Scientist: A lone arginine stands out among the acidic and hydrophobic residues of this site on a VOC family protein from Rhodospirillales. The binder is a nanobody, numbered sequentially along its chain.

The target sequence is MAKKVAPVPKGYRTVTPSLVVRGADAALGFYADVFGAEVLSRTYAEDEVTVLHAEMKIGNSIVVVSDELPAFGIWSPLAYGGSAVAQHLYVANVDEIWEHAVDAGCTVLVPLADTLYGERFAKVVDPFGHVWSMSKRIPAPKAEDIKAKTQAEGFSIYEPVGNREEQPYPTADGTQTESETAAA

The starting nanobody is ELQLVESGGGLVQAGGSLTVSCAASGFTIKYLQMGWSRQAPGKERELVAAIDFKGITNYADTVKGRFTISRDNAKNTLYLQMNSLKPEDTAMYYCAAAHLPSRRLRVELYDYWGQGTQVTVSG

Predicted starting complex, target first:
């Protein structure tokens, strides 16, 4: 009897992240080591090194991972000079995941810290150019405490907190606008 | 960002041995294809050895059997052991890393490069 095919695979969501990376086989190892990803499946091209399609599970979420296919115009963040999308991880063990990410060579965008909005939060760029944020929910401070902390810490959208790389993206002088258009 | 710094180059007599090293920082080499290239004066850069993240090695015919590439992921360091050295092996030796693995020795696949260490083989 032929198997009936469901429109959405069991355990998946209608919107399921699909990440293109340069070096997907190694990236799956990275995600397993750093985020505790469980690799569910992996399909190679005929060269036995290119990953055409892979699926991994992080917590309760399925993420698709695949290699660049330049002949089809399919590129990763490394080709575009970065990514505007972040995958957010809600995890109880955020400190452990943060330490693994830093030790494995992620670039820190926002160092791990308690926020004014009830989260212990960090944001990194992985070596494949994908952005990951992570948090554990914590008790939220009272409104008056938030105001006092904001004033004391000098919050600014113009000066990043922590050891951010100086130029993860093209400068404002226009010499790198070509990299901005490669994604189109 | 990954940074690669070579060391261990020098002058050696023909028939001798030398090990060059490449210290990596900023990212673990565990997830990368690593390689050694060389460039002699007036010649194009050529990849002589590569090792992928699974430990599978590949060598150029000109060095096969004489050179051994190895990696120590815990020390974040790549090595090239060079035995039975010939004057023709005289070159600047560069450490390289790539995200994309390949069964071929292709310089253009490498994303990161070191500054090089000179190896001179006197006849």
């Amino acid at each position: 009897m032929a198997k009936k095919v469901a429109p959405v695979p069991k355990g998946y969501r209608t919107v399921t992240p699909s990440l293109v990376v340069r070096g997907a086989d190694a990236a799956l190892g990275f995600y397993a080591d750093v985020f505790g990803a469980e690799v569910l499946s992996r399909t190679y091209a005929e060269d036995e090194v290119t990953v055409l399609h892979a699926e991994m599970k992080i917590g309760n979420s399925i993420v698709v991972v695949s290699d660049e296919l330049p002949a089809f115009g399919i590129w990763s963040p490394l080709a575009y000079g970065g990514s505007a999308v972040a995958q957010h991880l809600y995890v109880a063990n955020v400190d452990e995941i943060w330490e693994h990410a830093v030790d494995a060579g992620c670039t820190v965008l926002v160092p791990l810290a308690d926020t004014l909005y009830g989260e212990r939060f960090a944001k990194v760029v992985d070596p494949f150019g994908h952005v990951w944020s992570m948090s554990k929910r914590i008790p939220a401070p009272k409104a008056e405490d938030i105001k006092a902390k904001t004033q004391a810490e000098g919050f600014s959208i113009y000066e990043p907190v922590g050891n951010r790389e100086e130029q993860p993206y093209p400068t404002a002088d226009g010499t790198q606008t070509e990299s901005e258009t490669a994604a189109a | 960002e990954l940074q690669l710094v070579e060391s261990g180059g020098g002058l050696v007599q023909a028939g001798g041995s030398l090990t060059v090293s490449c210290a990596a920082s900023g990212f673990t080499i565990k997830y990368l294809q690593m390689g050694w290239s060389r460039q002699a004066p007036g010649k194009e850069r050529e990849l002589v050895a590569a090792i992928d993240f699974k430990g599978i090695t590949n060598y150029a015919d000109t060095v096969k059997g004489r050179f051994t590439i190895s990696r120590d992921n815990a020390k974040n360091t790549l090595y090239l052991q060079m035995n039975s050295l010939k004057p023709e092996d005289t070159a600047m030796y560069y450490c390289a890393a790539a995200h994309l693995p390949s069964r071929r020795l292709r310089v253009e696949l490498y994303d990161y490069w070191g500054q090089g260490t000179q190896v001179t083989v006197s006849g």

How do they meet?

Colleague: That arginine, target Arg22, forms a salt bridge with Asp111 in the binder's CDR3, while CDR1 and CDR2 lie along the target helix running through Asp25 and Asp33. All structures and changes in binding here are computed, and none is checked by experiment.

Scientist: With that design as the baseline, what does Lys54Asn do in CDR2?

Colleague: The modelled interaction gets weaker. Lys54 forms a salt bridge with target Asp25, and the variant has no reliable pose. Asparagine is shorter and uncharged, so losing the charge pair is the likely cause.

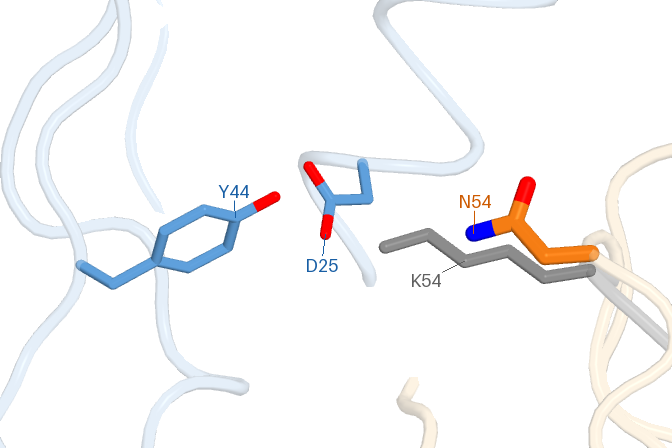
Lys54Asn is shown near target Asp25 and Tyr44, with the old side chain gray, the new one orange and target residues blue. Here and below, any dashes link polar atoms that lie close in one sampled model; the text goes by what most predictions agree on, which may be fewer bonds.

Scientist: What about Lys30Arg in CDR1?

Colleague: Predicted binding stays about the same. Either residue makes a salt bridge with target Asp33. Elsewhere, binder Thr28 loses its contact with target Ala104, binder Asp111 loses its bridge, and binder Lys54 comes near the like charge of target Arg42. These shifts do not explain the even result. The baseline keeps lysine.

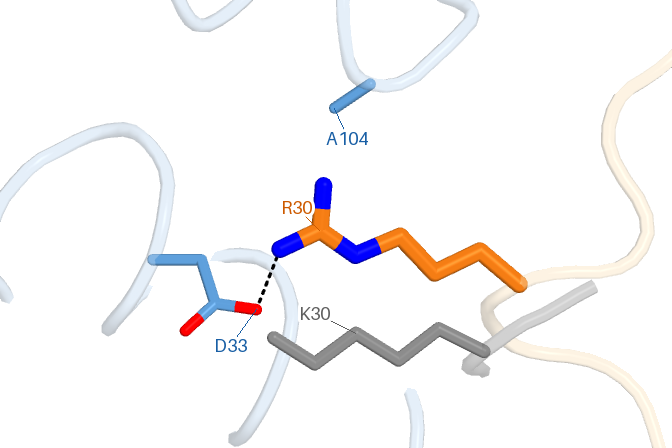
Lys30Arg is shown with target Asp33 and Ala104.

Scientist: How does Phe53Ser fare in CDR2?

Colleague: It is predicted to weaken binding. The phenylalanine ring rests against target Asp25 and Ala26, whereas the serine variant cannot be placed with confidence. Serine is probably too small to cover that stretch of helix.

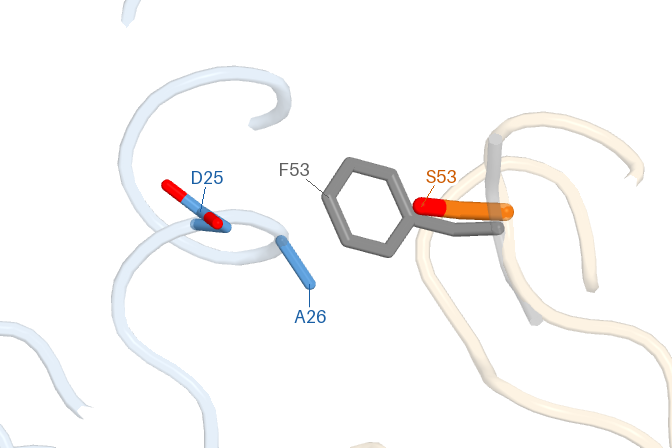
Phe53Ser appears beside target Asp25 and Ala26.

Scientist: And Thr28Phe in CDR1?

Colleague: This round gives a weaker modelled interaction. Thr28 sits against target Ala104, and with phenylalanine the pose becomes uncertain. A large ring may not fit where the compact threonine does.

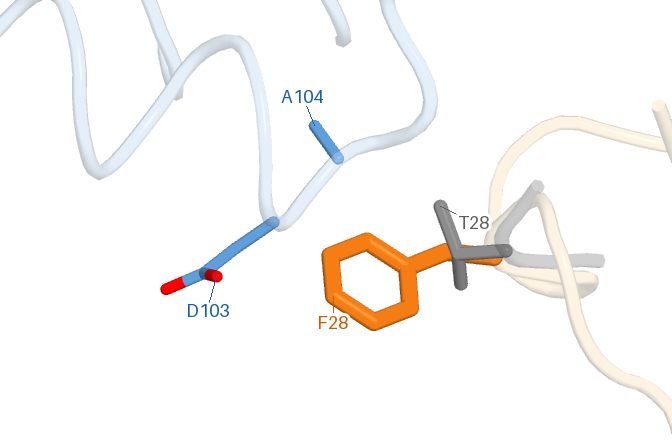
Thr28Phe is drawn with target Asp103 and Ala104.

Scientist: In the same loop, what comes of Tyr31Met?

Colleague: Binding is predicted to weaken. Tyr31 lies over target Gly29, Phe30 and Asp33, and hydrogen bonds to that aspartate. Glycine leaves room on a helix surface for a flat ring. Methionine has neither ring nor hydroxyl, which may be why no dependable pose emerges.

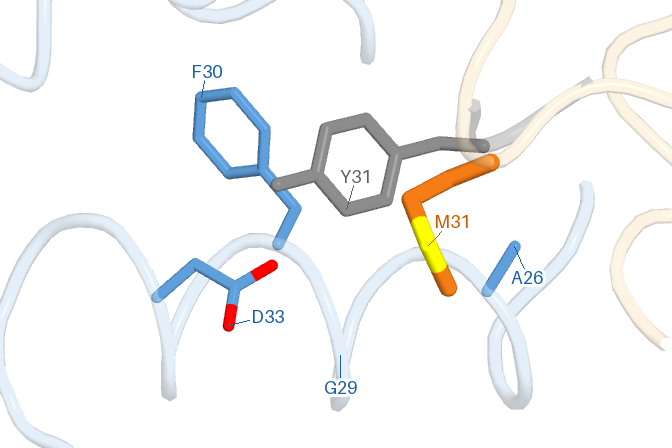
Tyr31Met is laid onto the earlier design's pose, with target Ala26, Gly29, Phe30 and Asp33.

Scientist: What happens with Phe27Tyr, also in CDR1?

Colleague: The modelled interaction weakens. Phe27 nestles against target Ala104, Gly105 and Pro127, a largely nonpolar patch. The variant's placement is unresolved, but its added hydroxyl could be crowded there or lack a partner.

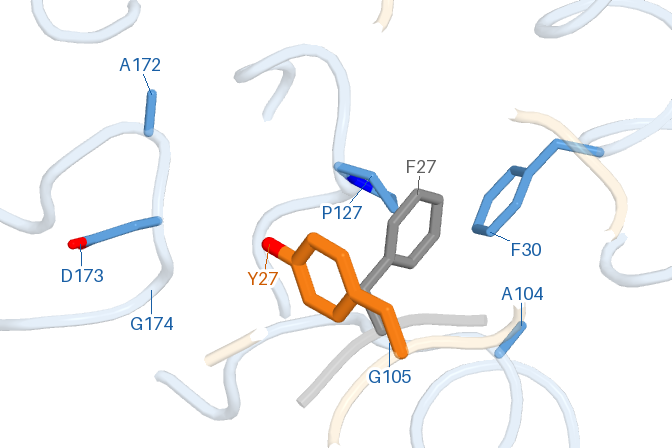
Phe27Tyr is shown with target residues including Ala104, Gly105 and Pro127.

Scientist: Back at binder position 31, how does Tyr31Leu do?

Colleague: It is predicted to weaken binding, and no trustworthy pose replaces the old one. Leucine, like methionine, is hydrophobic but cannot offer a flat face to the helix or a side-chain hydrogen bond to target Asp33. Hydrophobicity alone seems insufficient, though neither substitution separates the ring's role from the hydroxyl's.

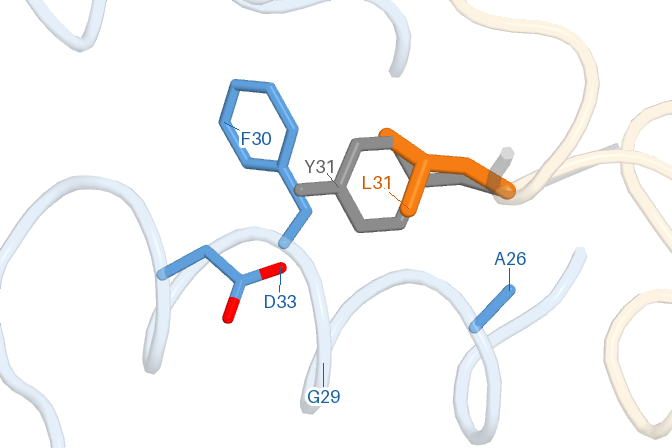
Tyr31Leu is overlaid on the earlier design's pose, beside target Ala26, Gly29, Phe30 and Asp33.

Scientist: What does Arg103Ala do in CDR3?

Colleague: The computed interaction gets weaker. Arg103 leans on target Val49, a reminder that arginine's long side chain offers packing surface as well as charge. Alanine probably cannot reach that loop, although the variant's position is too uncertain to tell.

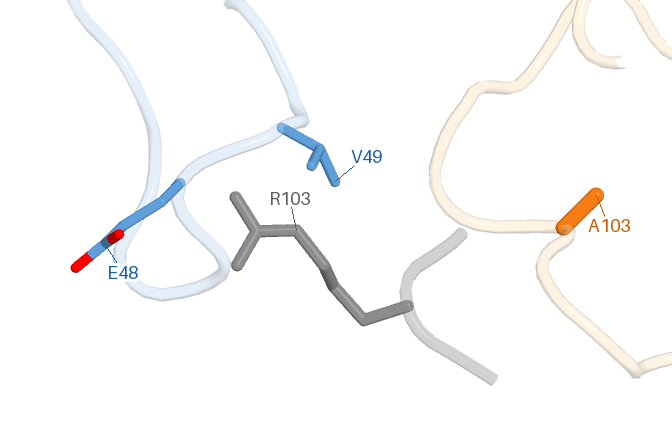
Arg103Ala is placed on the earlier design's pose, with target Glu48 and Val49.

Scientist: And Gly26Lys in CDR1?

Colleague: Weaker binding is predicted. Gly26 only grazes target Gly105, and the variant has no clear pose, so contacts do not explain this. The binder's loop may need glycine's backbone freedom. The starting design is still the baseline.

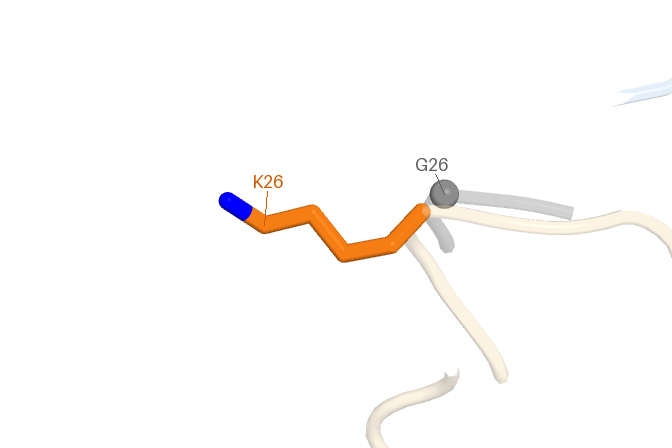
Gly26Lys is shown with no target residue close enough to draw.

Scientist: How does Leu100Arg fare in CDR3?

Colleague: The modelled interaction gets stronger. Leucine merely brushes target Arg22, Gly23 and Asp67, while arginine forms a salt bridge with target Glu68. A long, positive side chain apparently suits this acidic stretch, even with the target's own arginine nearby. Leu100Arg joins the baseline.

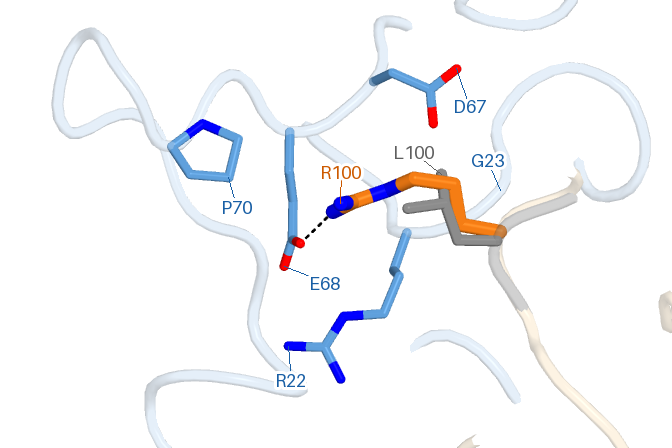
Leu100Arg appears among target Arg22, Gly23, Asp67, Glu68 and Pro70.

Scientist: Next door, what does Pro101Ile do?

Colleague: It is predicted to weaken binding greatly. Pro101 makes only glancing contact with target Gly23 and Val49, too little to explain the loss, and the variant cannot be positioned reliably. Proline restricts the backbone, so it may hold CDR3 in a shape its neighbours need.

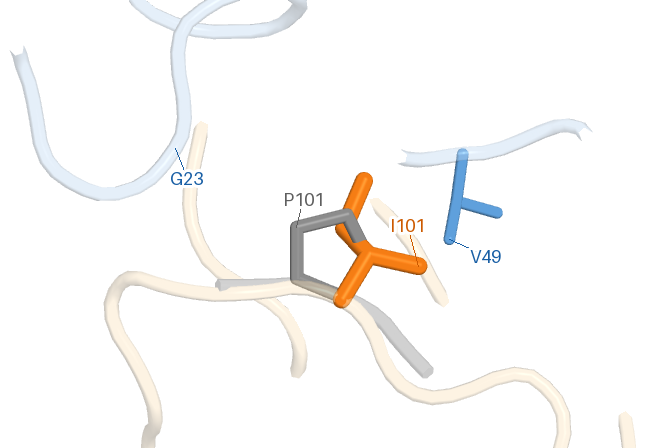
Pro101Ile is laid onto the earlier design's pose, near target Gly23 and Val49.

Scientist: What about Phe27Trp in CDR1?

Colleague: The modelled interaction gets much weaker. Phenylalanine's fit against target Ala104, Gly105 and Pro127 gives way to an uncertain pose. Tyrosine and tryptophan are both larger, which suggests limited room, either at the target surface or within the binder's loop.

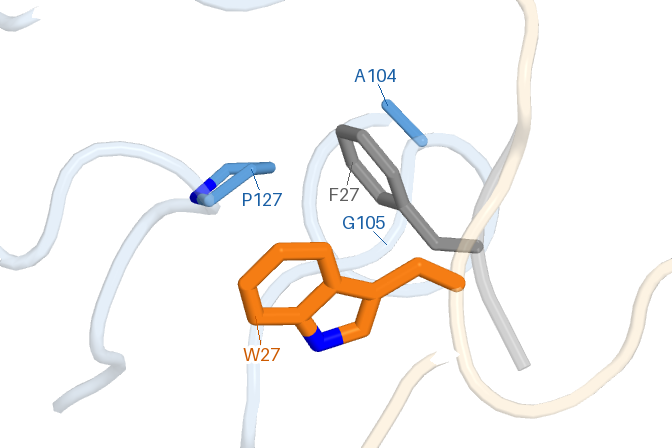
Phe27Trp is drawn with target Ala104, Gly105 and Pro127.

Scientist: And Phe53His in CDR2?

Colleague: This substitution is predicted to strengthen binding. Histidine keeps the ring contact with target Asp25 and Ala26 and adds a hydrogen bond to Asp25. Serine is polar too, so the benefit seems to require polarity on a ring. Binder Arg103 also gains a salt bridge with target Glu48, which may contribute. The baseline now carries His53 and Arg100.

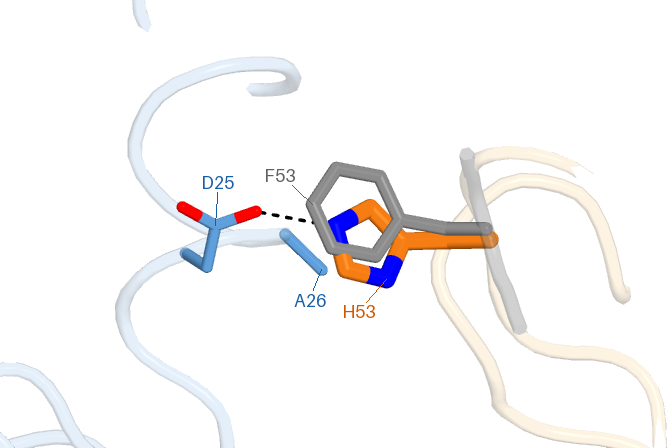
Phe53His is shown beside target Asp25 and Ala26.

Scientist: What comes of Asp111Glu in CDR3?

Colleague: The round yields a stronger modelled interaction. Both acids form a salt bridge with target Arg22, but glutamate is one methylene longer. Elsewhere, binder His99 gains a hydrogen bond to the backbone of target Pro127 and regains contact with target Phe128, while binder Arg100 gains a hydrogen bond to target Thr50. The extra reach may let CDR3 settle while keeping its bridge. Glu111 is carried forward.

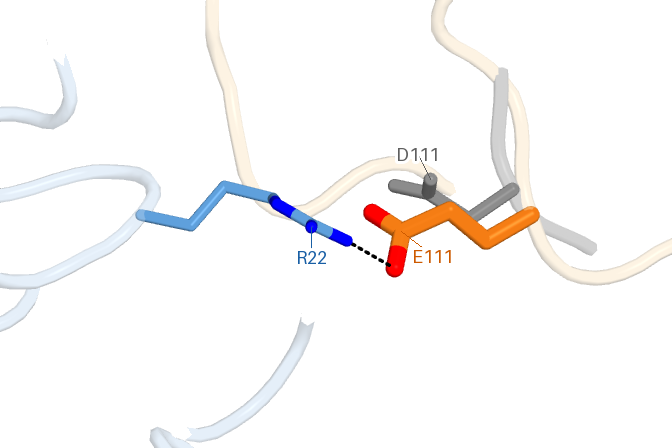
Asp111Glu appears with target Arg22.

Scientist: How does His53Lys do in CDR2?

Colleague: Predicted binding weakens sharply. His53 both covers target Asp25 and Ala26 and hydrogen bonds to the aspartate, whereas the lysine variant finds no convincing pose. A positive charge beside an acid is apparently no substitute for a ring, in keeping with the serine result. Histidine stays.

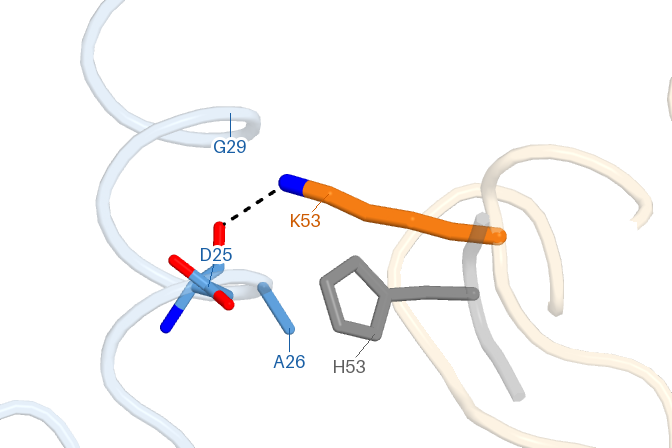
His53Lys is shown with target Asp25, Ala26 and Gly29.

Scientist: Which design ranks highest overall?

Colleague: The one combining Phe53His, Leu100Arg and Asp111Glu. Its modelled interaction is far stronger than the starting design's, and its interface is predicted with confidence.

Its sequence is ELQLVESGGGLVQAGGSLTVSCAASGFTIKYLQMGWSRQAPGKERELVAAIDHKGITNYADTVKGRFTISRDNAKNTLYLQMNSLKPEDTAMYYCAAAHRPSRRLRVELYEYWGQGTQVTVSG

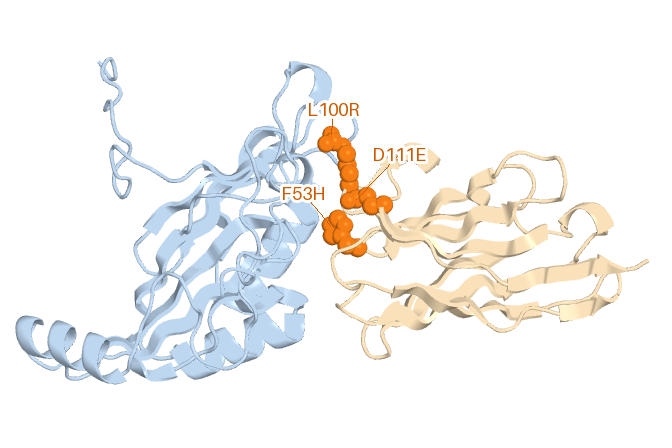
The whole final complex is shown with the target pale blue, the binder pale orange and the side chains that differ from the start as orange spheres.

Scientist: So what does this target want from a binder?

Colleague: Along the target helix, the predictions favor rings that can hydrogen bond, flanked by positive charges. Binder Tyr31 and a lysine or arginine at position 30 engage target Asp33, while binder His53 and Lys54 engage target Asp25.

In CDR3, they favor long charged side chains: Glu111 for target Arg22, Arg103 for target Glu48 and Val49, and Arg100, which in the final model hydrogen bonds to target Thr50 and the Glu68 backbone in place of its earlier salt bridge. Binder His99 lies against target Arg22, Leu78 and Phe128, though no round tests it.

The predictions also favor keeping binder Gly26, Phe27 and Pro101, even though none is a main contact in the final model. They argue against extra bulk at binder positions 27 and 28, removing the rings at 31 and 53, and trading the basic residues at 54 and 103 for short neutral ones.